Designing a minibinder for a bacterial MarR-type protein

The target is a bacterial HTH marR-type domain-containing protein, or possibly one domain of it.

Target sequence: MQSPTGVGFLLSQMGVFVSDGFAERVAALGLTPPQVGVLRLISQTPGLSQQALADRLGILPSRMVGLVDDLEARGLVERSRNPQDRRLYALHPTERGWETLASVSVIAVEFEREVCAPLSEREAGVLTDLLRRLADGHELPVGVHLGYRHLTEGDAG

Starting binder: MNIKRLKKIIKELLKIIKDEVKRKGNEEEPEDEGDEEVEEIVKEVENLMKTIDEFEDNKDDDKVRKYLLKLLKKLHKAVGKLFNF

Backbone model:
Amino acid sequence: MQSPTGVGFLLSQMGVFVSDGFAERVAALGLTPPQVGVLRLISQTPGLSQQALADRLGILPSRMVGLVDDLEARGLVERSRNPQDRRLYALHPTERGWETLASVSVIAVEFEREVCAPLSEREAGVLTDLLRRLADGHELPVGVHLGYRHLTEGDAG
Amino acid sequence: MNIKRLKKIIKELLKIIKDEVKRKGNEEEPEDEGDEEVEEIVKEVENLMKTIDEFEDNKDDDKVRKYLLKLLKKLHKAVGKLFNF
Repeated sequence: MQSPTGVGFLLSQMGVFVSDGFAERVAALGLTPPQVGVLRLISQTPGLSQQALADRLGILPSRMVGLVDDLEARGLVERSRNPQDRRLYALHPTERGWETLASVSVIAVEFEREVCAPLSEREAGVLTDLLRRLADGHELPVGVHLGYRHLTEGDAG
Repeated sequence: MNIKRLKKIIKELLKIIKDEVKRKGNEEEPEDEGDEEVEEIVKEVENLMKTIDEFEDNKDDDKVRKYLLKLLKKLHKAVGKLFNF
């Protein structure tokens, strides 16, 4: 039996801790982490299609449609399209969407500081570099949380 | 939509960004170009917020709100840069 204090175990343990902590904090805004992720990506890539957003986040297109519909119903995202050109849907945050993103940013920064509080600033920087090198070495997508589901839902087939 | 809420959020983001820039300045590694760009954004937003506070009574609320939203977008992108590698 491998030691429970190895890097892999500790990364798994900390991953759950961080993911649960973030979810708890954004729940105060009435959002889930997938909804936050979609809203953030829309803000960073205005005009991107729903298919491209799904690919970027690693979730099924059908789930992306639901997430966008939910955000639109909440008044956080809006669609713009030309009635004469229905090939393209441009997704944009609304004013409320931008306010919500700002609140999420405050939460994210404060939570990052709480997570790293037991470390010195130098130690946190080294840890960040080491984790980035591990992610790069395993070819993990930059800025994509794999917990949202893989690109395909093979189990339900 | 609410000018007072937008100003409050902008001030919170400014404080968070300034605290992070100060923390990075204490590291052995010198500032990179991304940090300098963020510092310029912060100075720009602070100056514009003072201007808006001084002249708000004479401005159309929609124009003030639209302008504040633009500042919020800039700060949101600055936060994104601070956490991107």

Every structure and binding outcome here is a computed prediction, and nothing has been measured.

1. Q: Binder Asn26, in helix 1, has no lasting contact with the target. Is N26R predicted to be good or bad for binding? A: Neither, so the starting design remains the running best. The arginine finds no steady partner either. Elsewhere, binder Glu20 forms a salt bridge with target Arg113, while binder Glu27 approaches the like-charged target Glu121.

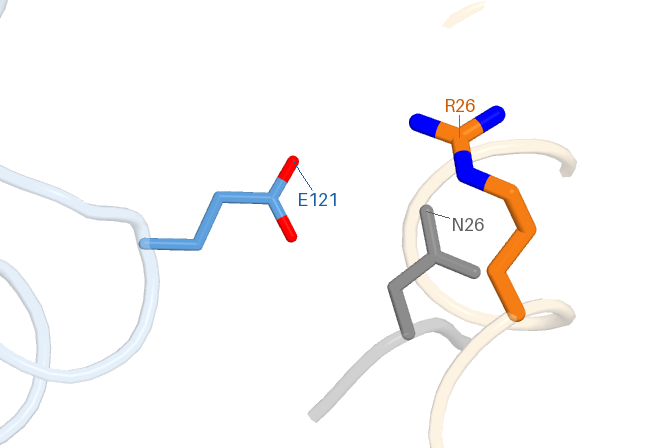
N26R near target Glu121, with the old side chain in gray, the new one in orange and the target in blue. Only one of the repeated predictions is pictured each time, with dashes for its possible hydrogen bonds; the description keeps to bonds found in a majority of the models.

2. Q: Binder Arg5 forms a salt bridge with target Glu99, Ile9 rests against target Glu99 and Ala102, and His76, in helix 3, lies on target Trp98 and Leu101. Is the R5H, I9Y, H76Q mutant expected to outperform the running best? A: No, it underperforms. His5 loses the salt bridge, Tyr9 keeps only Ala102, and Gln76 trades its packing for a hydrogen bond to the backbone of Trp98. Any of these losses could matter, and a new hydrogen bond from binder Asn84 to target Arg132 apparently cannot compensate.

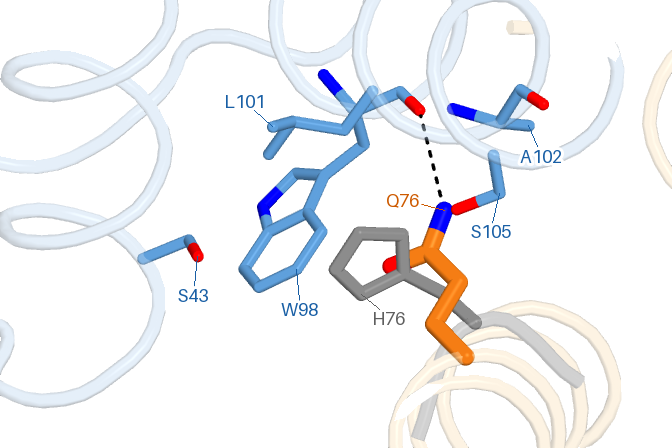
H76Q among target Ser43, Trp98, Leu101, Ala102 and Ser105.

3. Q: Binder Leu72 sits against target Ala102, while Glu28 and the terminal Phe85 have no steady partners. Does predicted binding get worse or better with E28K, L72V and F85L? A: Most likely neither. Lys28 stays free, the shorter Val72 only grazes target Trp98 and Ala102, and Leu85 settles on target Ala108. A small loss and a small gain in packing may cancel.

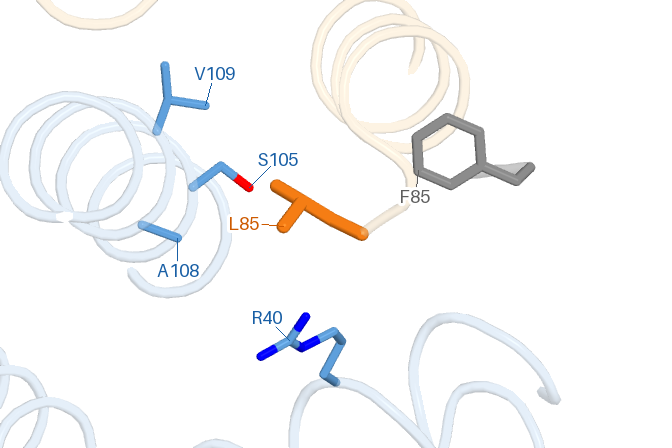
F85L near target Arg40, Ser105, Ala108 and Val109, with the old binder overlaid on the new pose.

4. Q: Binder Ile16, in helix 1, covers target Val106 and Val109. Good or bad for modelled binding: I16Q? A: Neither good nor bad. Gln16 still covers both valines and hydrogen-bonds to the backbone of Val106, while binder Glu12 and Leu13 settle against target Val106 and Ser105, respectively. These additions may offset the cost of placing a polar group on a greasy surface.

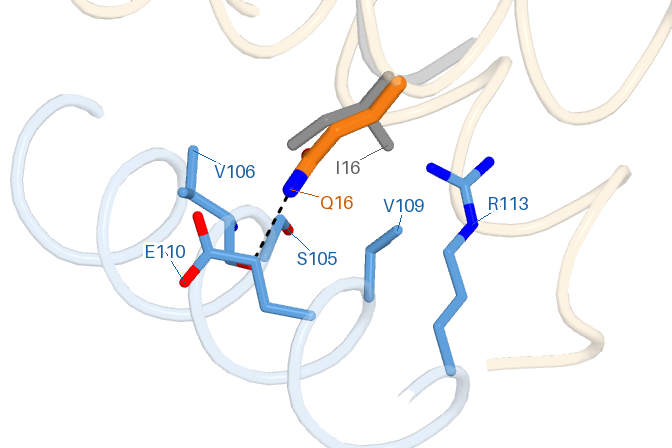
I16Q beside target Ser105, Val106, Val109, Glu110 and Arg113.

5. Q: Binder Leu13 brushes target Ala102, Ser105 and Val106, Asp19 just reaches target Arg113, and Glu27 lightly touches target Glu121. Is the L13A, D19E, E27P mutant predicted to beat the running best? A: No, it does worse. Ala13 only skims Val106, and Pro27 loses contact. The decline comes even though binder Glu19 and Glu20 form salt bridges with Arg113, and binder His76 hydrogen-bonds to target Ser43. Lost bulk at position 13 or a proline disturbing helix 1 could be responsible.

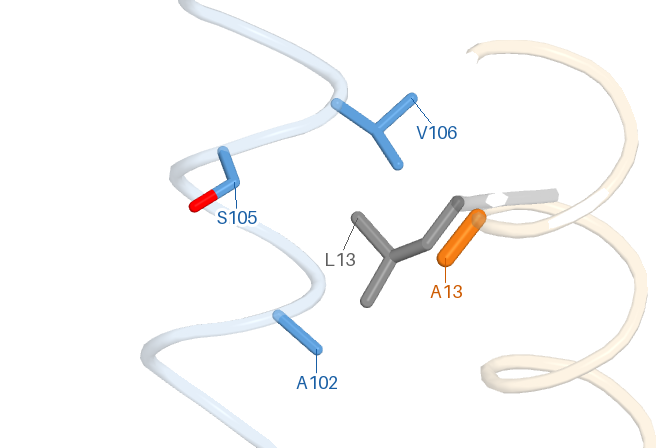
L13A facing target Ala102, Ser105 and Val106.

6. Q: Binder Val79, in helix 3, makes light contact with target Ser105 and Val109. Can you tell me whether V79I makes predicted binding worse or better? A: Most likely neither. Ile79 merely grazes Ser105, so the extra carbon seems to find no useful space to fill.

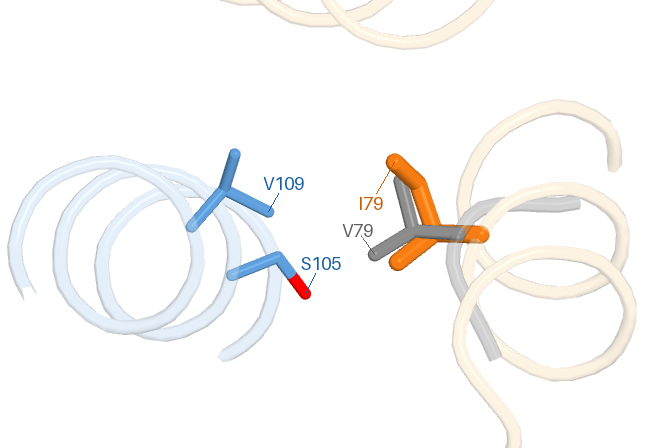
V79I beside target Ser105 and Val109.

7. Q: Binder Asn2, in the opening loop, has no steady hold on the target. Is N2Y good or bad for computed binding? A: Neither. Tyr2 brushes target Glu95 and Glu99, probably too loosely for its ring to bury much surface.

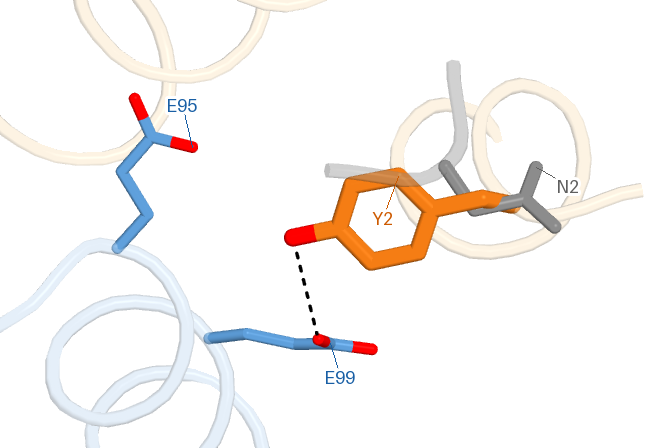
N2Y near target Glu95 and Glu99.

8. Q: Binder His76 rests on target Trp98 and Leu101. Is the H76V mutant expected to outperform the running best? A: Yes, it outperforms, and it becomes the new running best. Val76 keeps both partners and adds target Ala102, while binder Val79 closes against target Ser105. This patch is hydrophobic, so a compact nonpolar side chain probably suits it better than a polar ring does. That reading also fits the glutamine in mutant 2, although it was not tested alone.

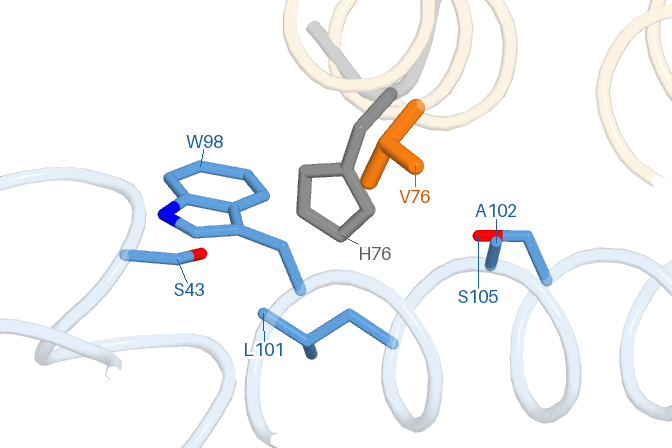
H76V among target Ser43, Trp98, Leu101, Ala102 and Ser105.

9. Q: Binder Lys73, in helix 3, lies along target Trp98. Does modelled binding get worse or better with K73M? A: Most likely neither. Met73 lies on the same ring, and binder Val79 slips off target Ser105. Lysine's carbon chain probably already supplies the packing that methionine offers.

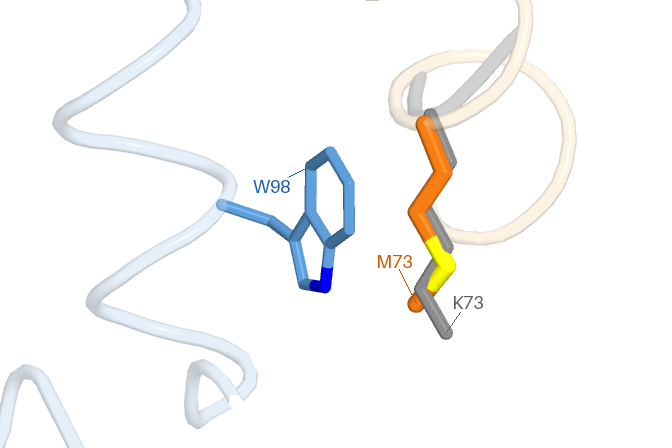
K73M against target Trp98.

10. Q: In the running best, binder Ile9 touches target Ala102 and Ser103, while Asn26 and Gly80 have no steady contacts. Good or bad for predicted binding: I9P, N26R and G80D? A: Good, and this triple mutant takes over as the running best. Asp80, in helix 3, forms a salt bridge with target Arg40 and a hydrogen bond with target Ser105. Pro9 only grazes Ala102, and Arg26 stays free. Binder Glu27 now leans on target Glu121, while binder Leu72 and Val79 lose their hold on Ala102 and Ser105, respectively. Asp80 is the most plausible source of the gain, especially as N26R alone changed little, but no mutant isolates it.

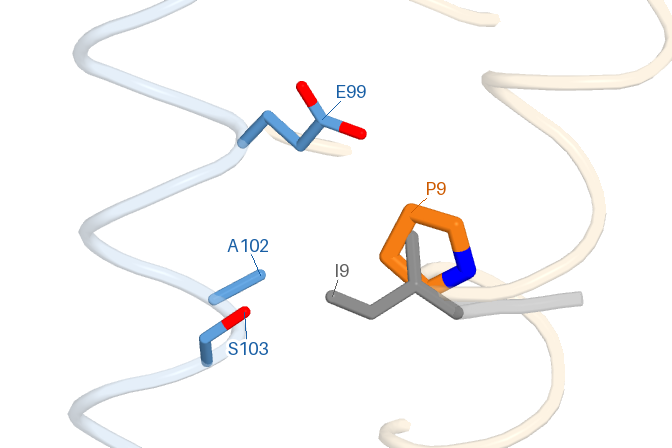
I9P near target Glu99, Ala102 and Ser103.

11. Q: Binder Leu13 now rests on target Ala102, Glu27 on the like-charged target Glu121, and Phe83 on target Val109. Is the L13V, E27K, F83Q mutant predicted to outdo the running best? A: No, it falls behind. Val13 and Gln83 keep their partners, but Lys27 forms no lasting contact despite its complementary charge. Binder Val79 regains target Ser105, while binder Phe85 leaves Val109. Thinner hydrophobic cover over Val109 is one likely cause, though the shorter side chain at position 13 could also contribute.

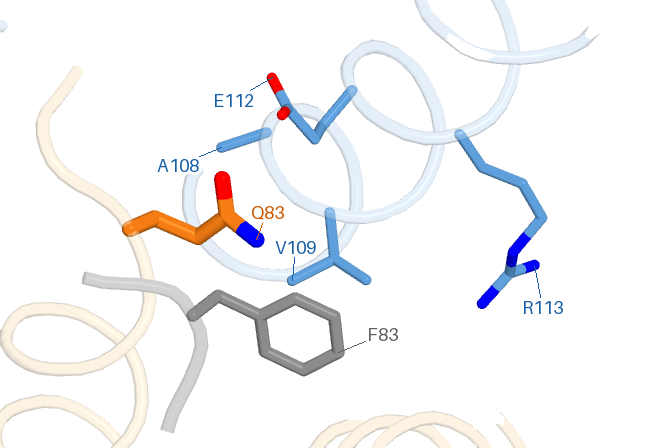
F83Q near target Ala108, Val109, Glu112 and Arg113.

12. Q: Binder Met1 touches target Glu99 and makes a backbone hydrogen bond to target Glu95. Binder Glu20 pairs with target Arg113, and Phe85 lies against target Arg40, Ala108 and Val109. Should we expect worse or better binding from M1N, E20W and F85V? A: Most likely neither. Asn1 and Trp20 lose contact, while Val85 keeps Ala108 and makes a backbone hydrogen bond to Arg40. Binder Glu27 leaves target Glu121, but binder Leu69 and Leu72 pick up target Trp98 and Glu99, respectively. The lost contacts may be dispensable, or the new ones may replace them.

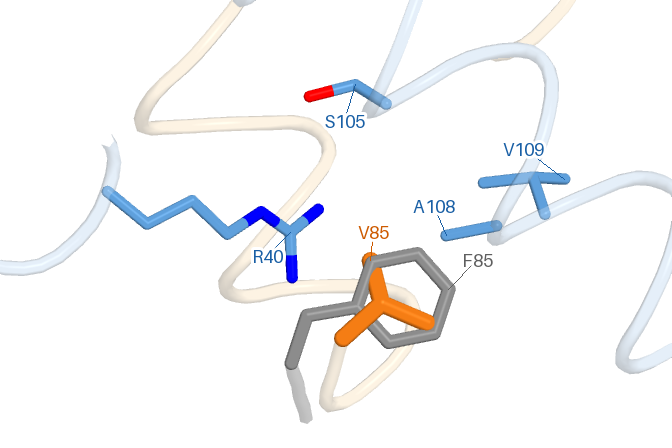
F85V near target Arg40, Ser105, Ala108 and Val109.

13. Q: Binder Lys77 skims target Ser43 and Trp98, Phe83 covers target Val109, and Phe85 touches target Arg40, Ala108 and Val109. Are K77D, F83Q and F85H together predicted to be good or bad for binding? A: Bad. Asp77 has no steady partner, Gln83 touches Ala108 and Val109, and His85 leaves that patch to graze target Arg132. Binder Arg26 gains a salt bridge with target Glu121, but binder Glu20 and Glu27 lose their contacts. As in mutant 11, the loss of hydrophobic cover near Val109 is a reasonable suspect.

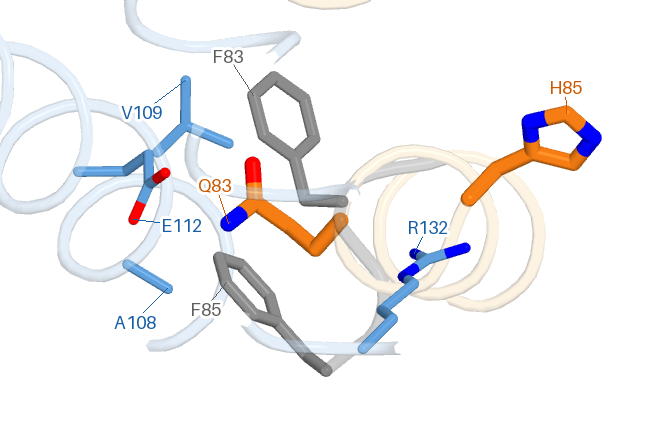
F85H and F83Q near target Ala108, Val109, Glu112 and Arg132, with the old binder overlaid on the new pose.

14. Q: Binder Lys73 still lies along target Trp98. Is the K73E mutant expected to outperform the running best? A: No, they perform alike. Glu73 stays against the tryptophan and adds a hydrogen bond to it. With positive, neutral and negative side chains all tolerated, charge seems to matter little here.

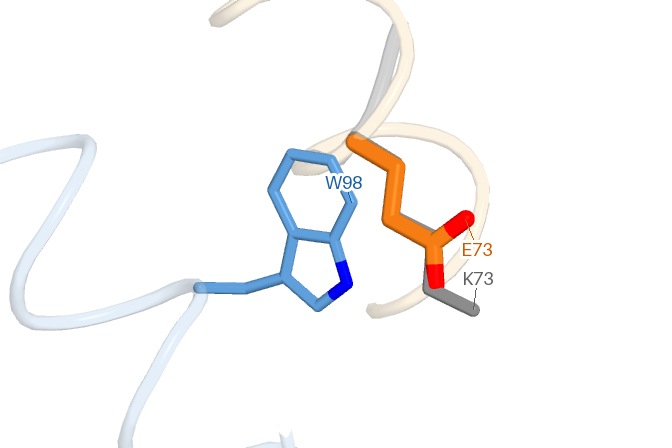
K73E against target Trp98.

15. Q: Binder Arg5 forms a salt bridge with target Glu99 but sits near the like-charged target Arg96. Binder Glu27 leans on target Glu121, and Lys77 brushes target Ser43 and Trp98. Does predicted binding get worse or better with R5N, E27V and K77I? A: Most likely neither. Asn5 loses contact, Val27 stays against Glu121, and Ile77 only grazes Trp98. Relief from like-charge repulsion at both positions 5 and 27 may balance the lost salt bridge.

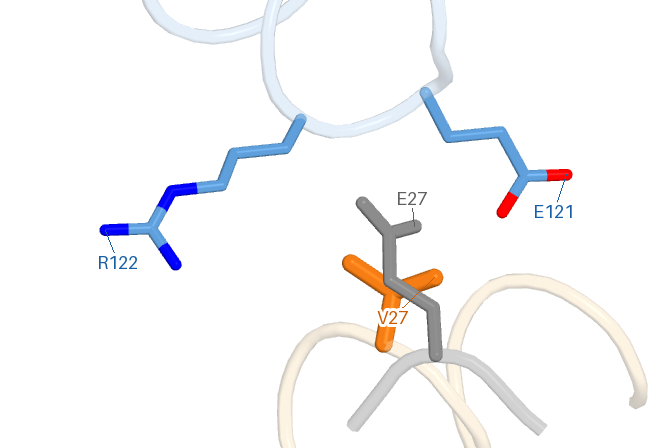
E27V beside target Glu121 and Arg122.

The best design overall is mutant 10, which carries H76V along with I9P, N26R and G80D. It is predicted to bind far better than the starting design, and its interface is modelled with confidence.

Final binder: MNIKRLKKPIKELLKIIKDEVKRKGREEEPEDEGDEEVEEIVKEVENLMKTIDEFEDNKDDDKVRKYLLKLLKKLVKAVDKLFNF

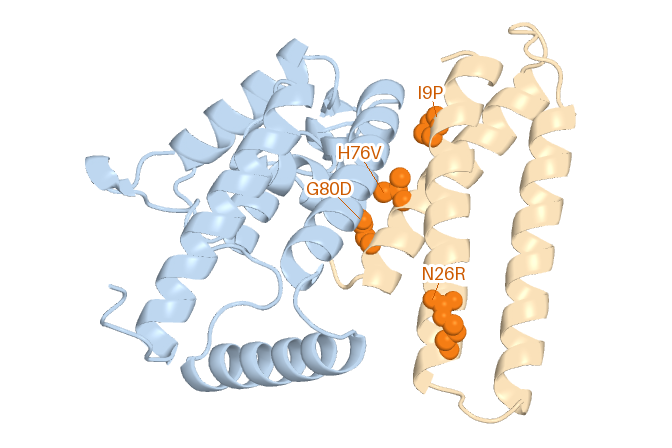
The final complex, with the target in pale blue, the binder in pale orange and the changed side chains as orange spheres.

So what does this target want? The predictions favor binder helices 1 and 3 laid along the target's helical surface from Glu95 to Arg113. The clearest preference is for a compact hydrophobic side chain at binder position 76, where valine meets target Trp98, Leu101 and Ala102. Aspartate at binder position 80, paired with target Arg40 and Ser105, also looks worth keeping, although it arrived with other mutations.

Around these, the predictions favor keeping binder Leu13 against target Ala102, Phe83 over target Val109, and a nonpolar residue at binder position 85 by target Ala108. This evidence comes from combined mutations. Binder position 16 covers target Val106 and Val109 with either isoleucine or glutamine, and position 73 accepts lysine, methionine or glutamate along target Trp98.

Salt bridges to target Glu95, Glu99, Arg113 and Glu121 line the edges, but adding such pairs does not ensure a better prediction. The changes to be wary of are those seen in the mutants predicted to bind worse: shrinking binder Leu13, putting proline at position 27, or placing polar side chains at positions 76, 83 and 85.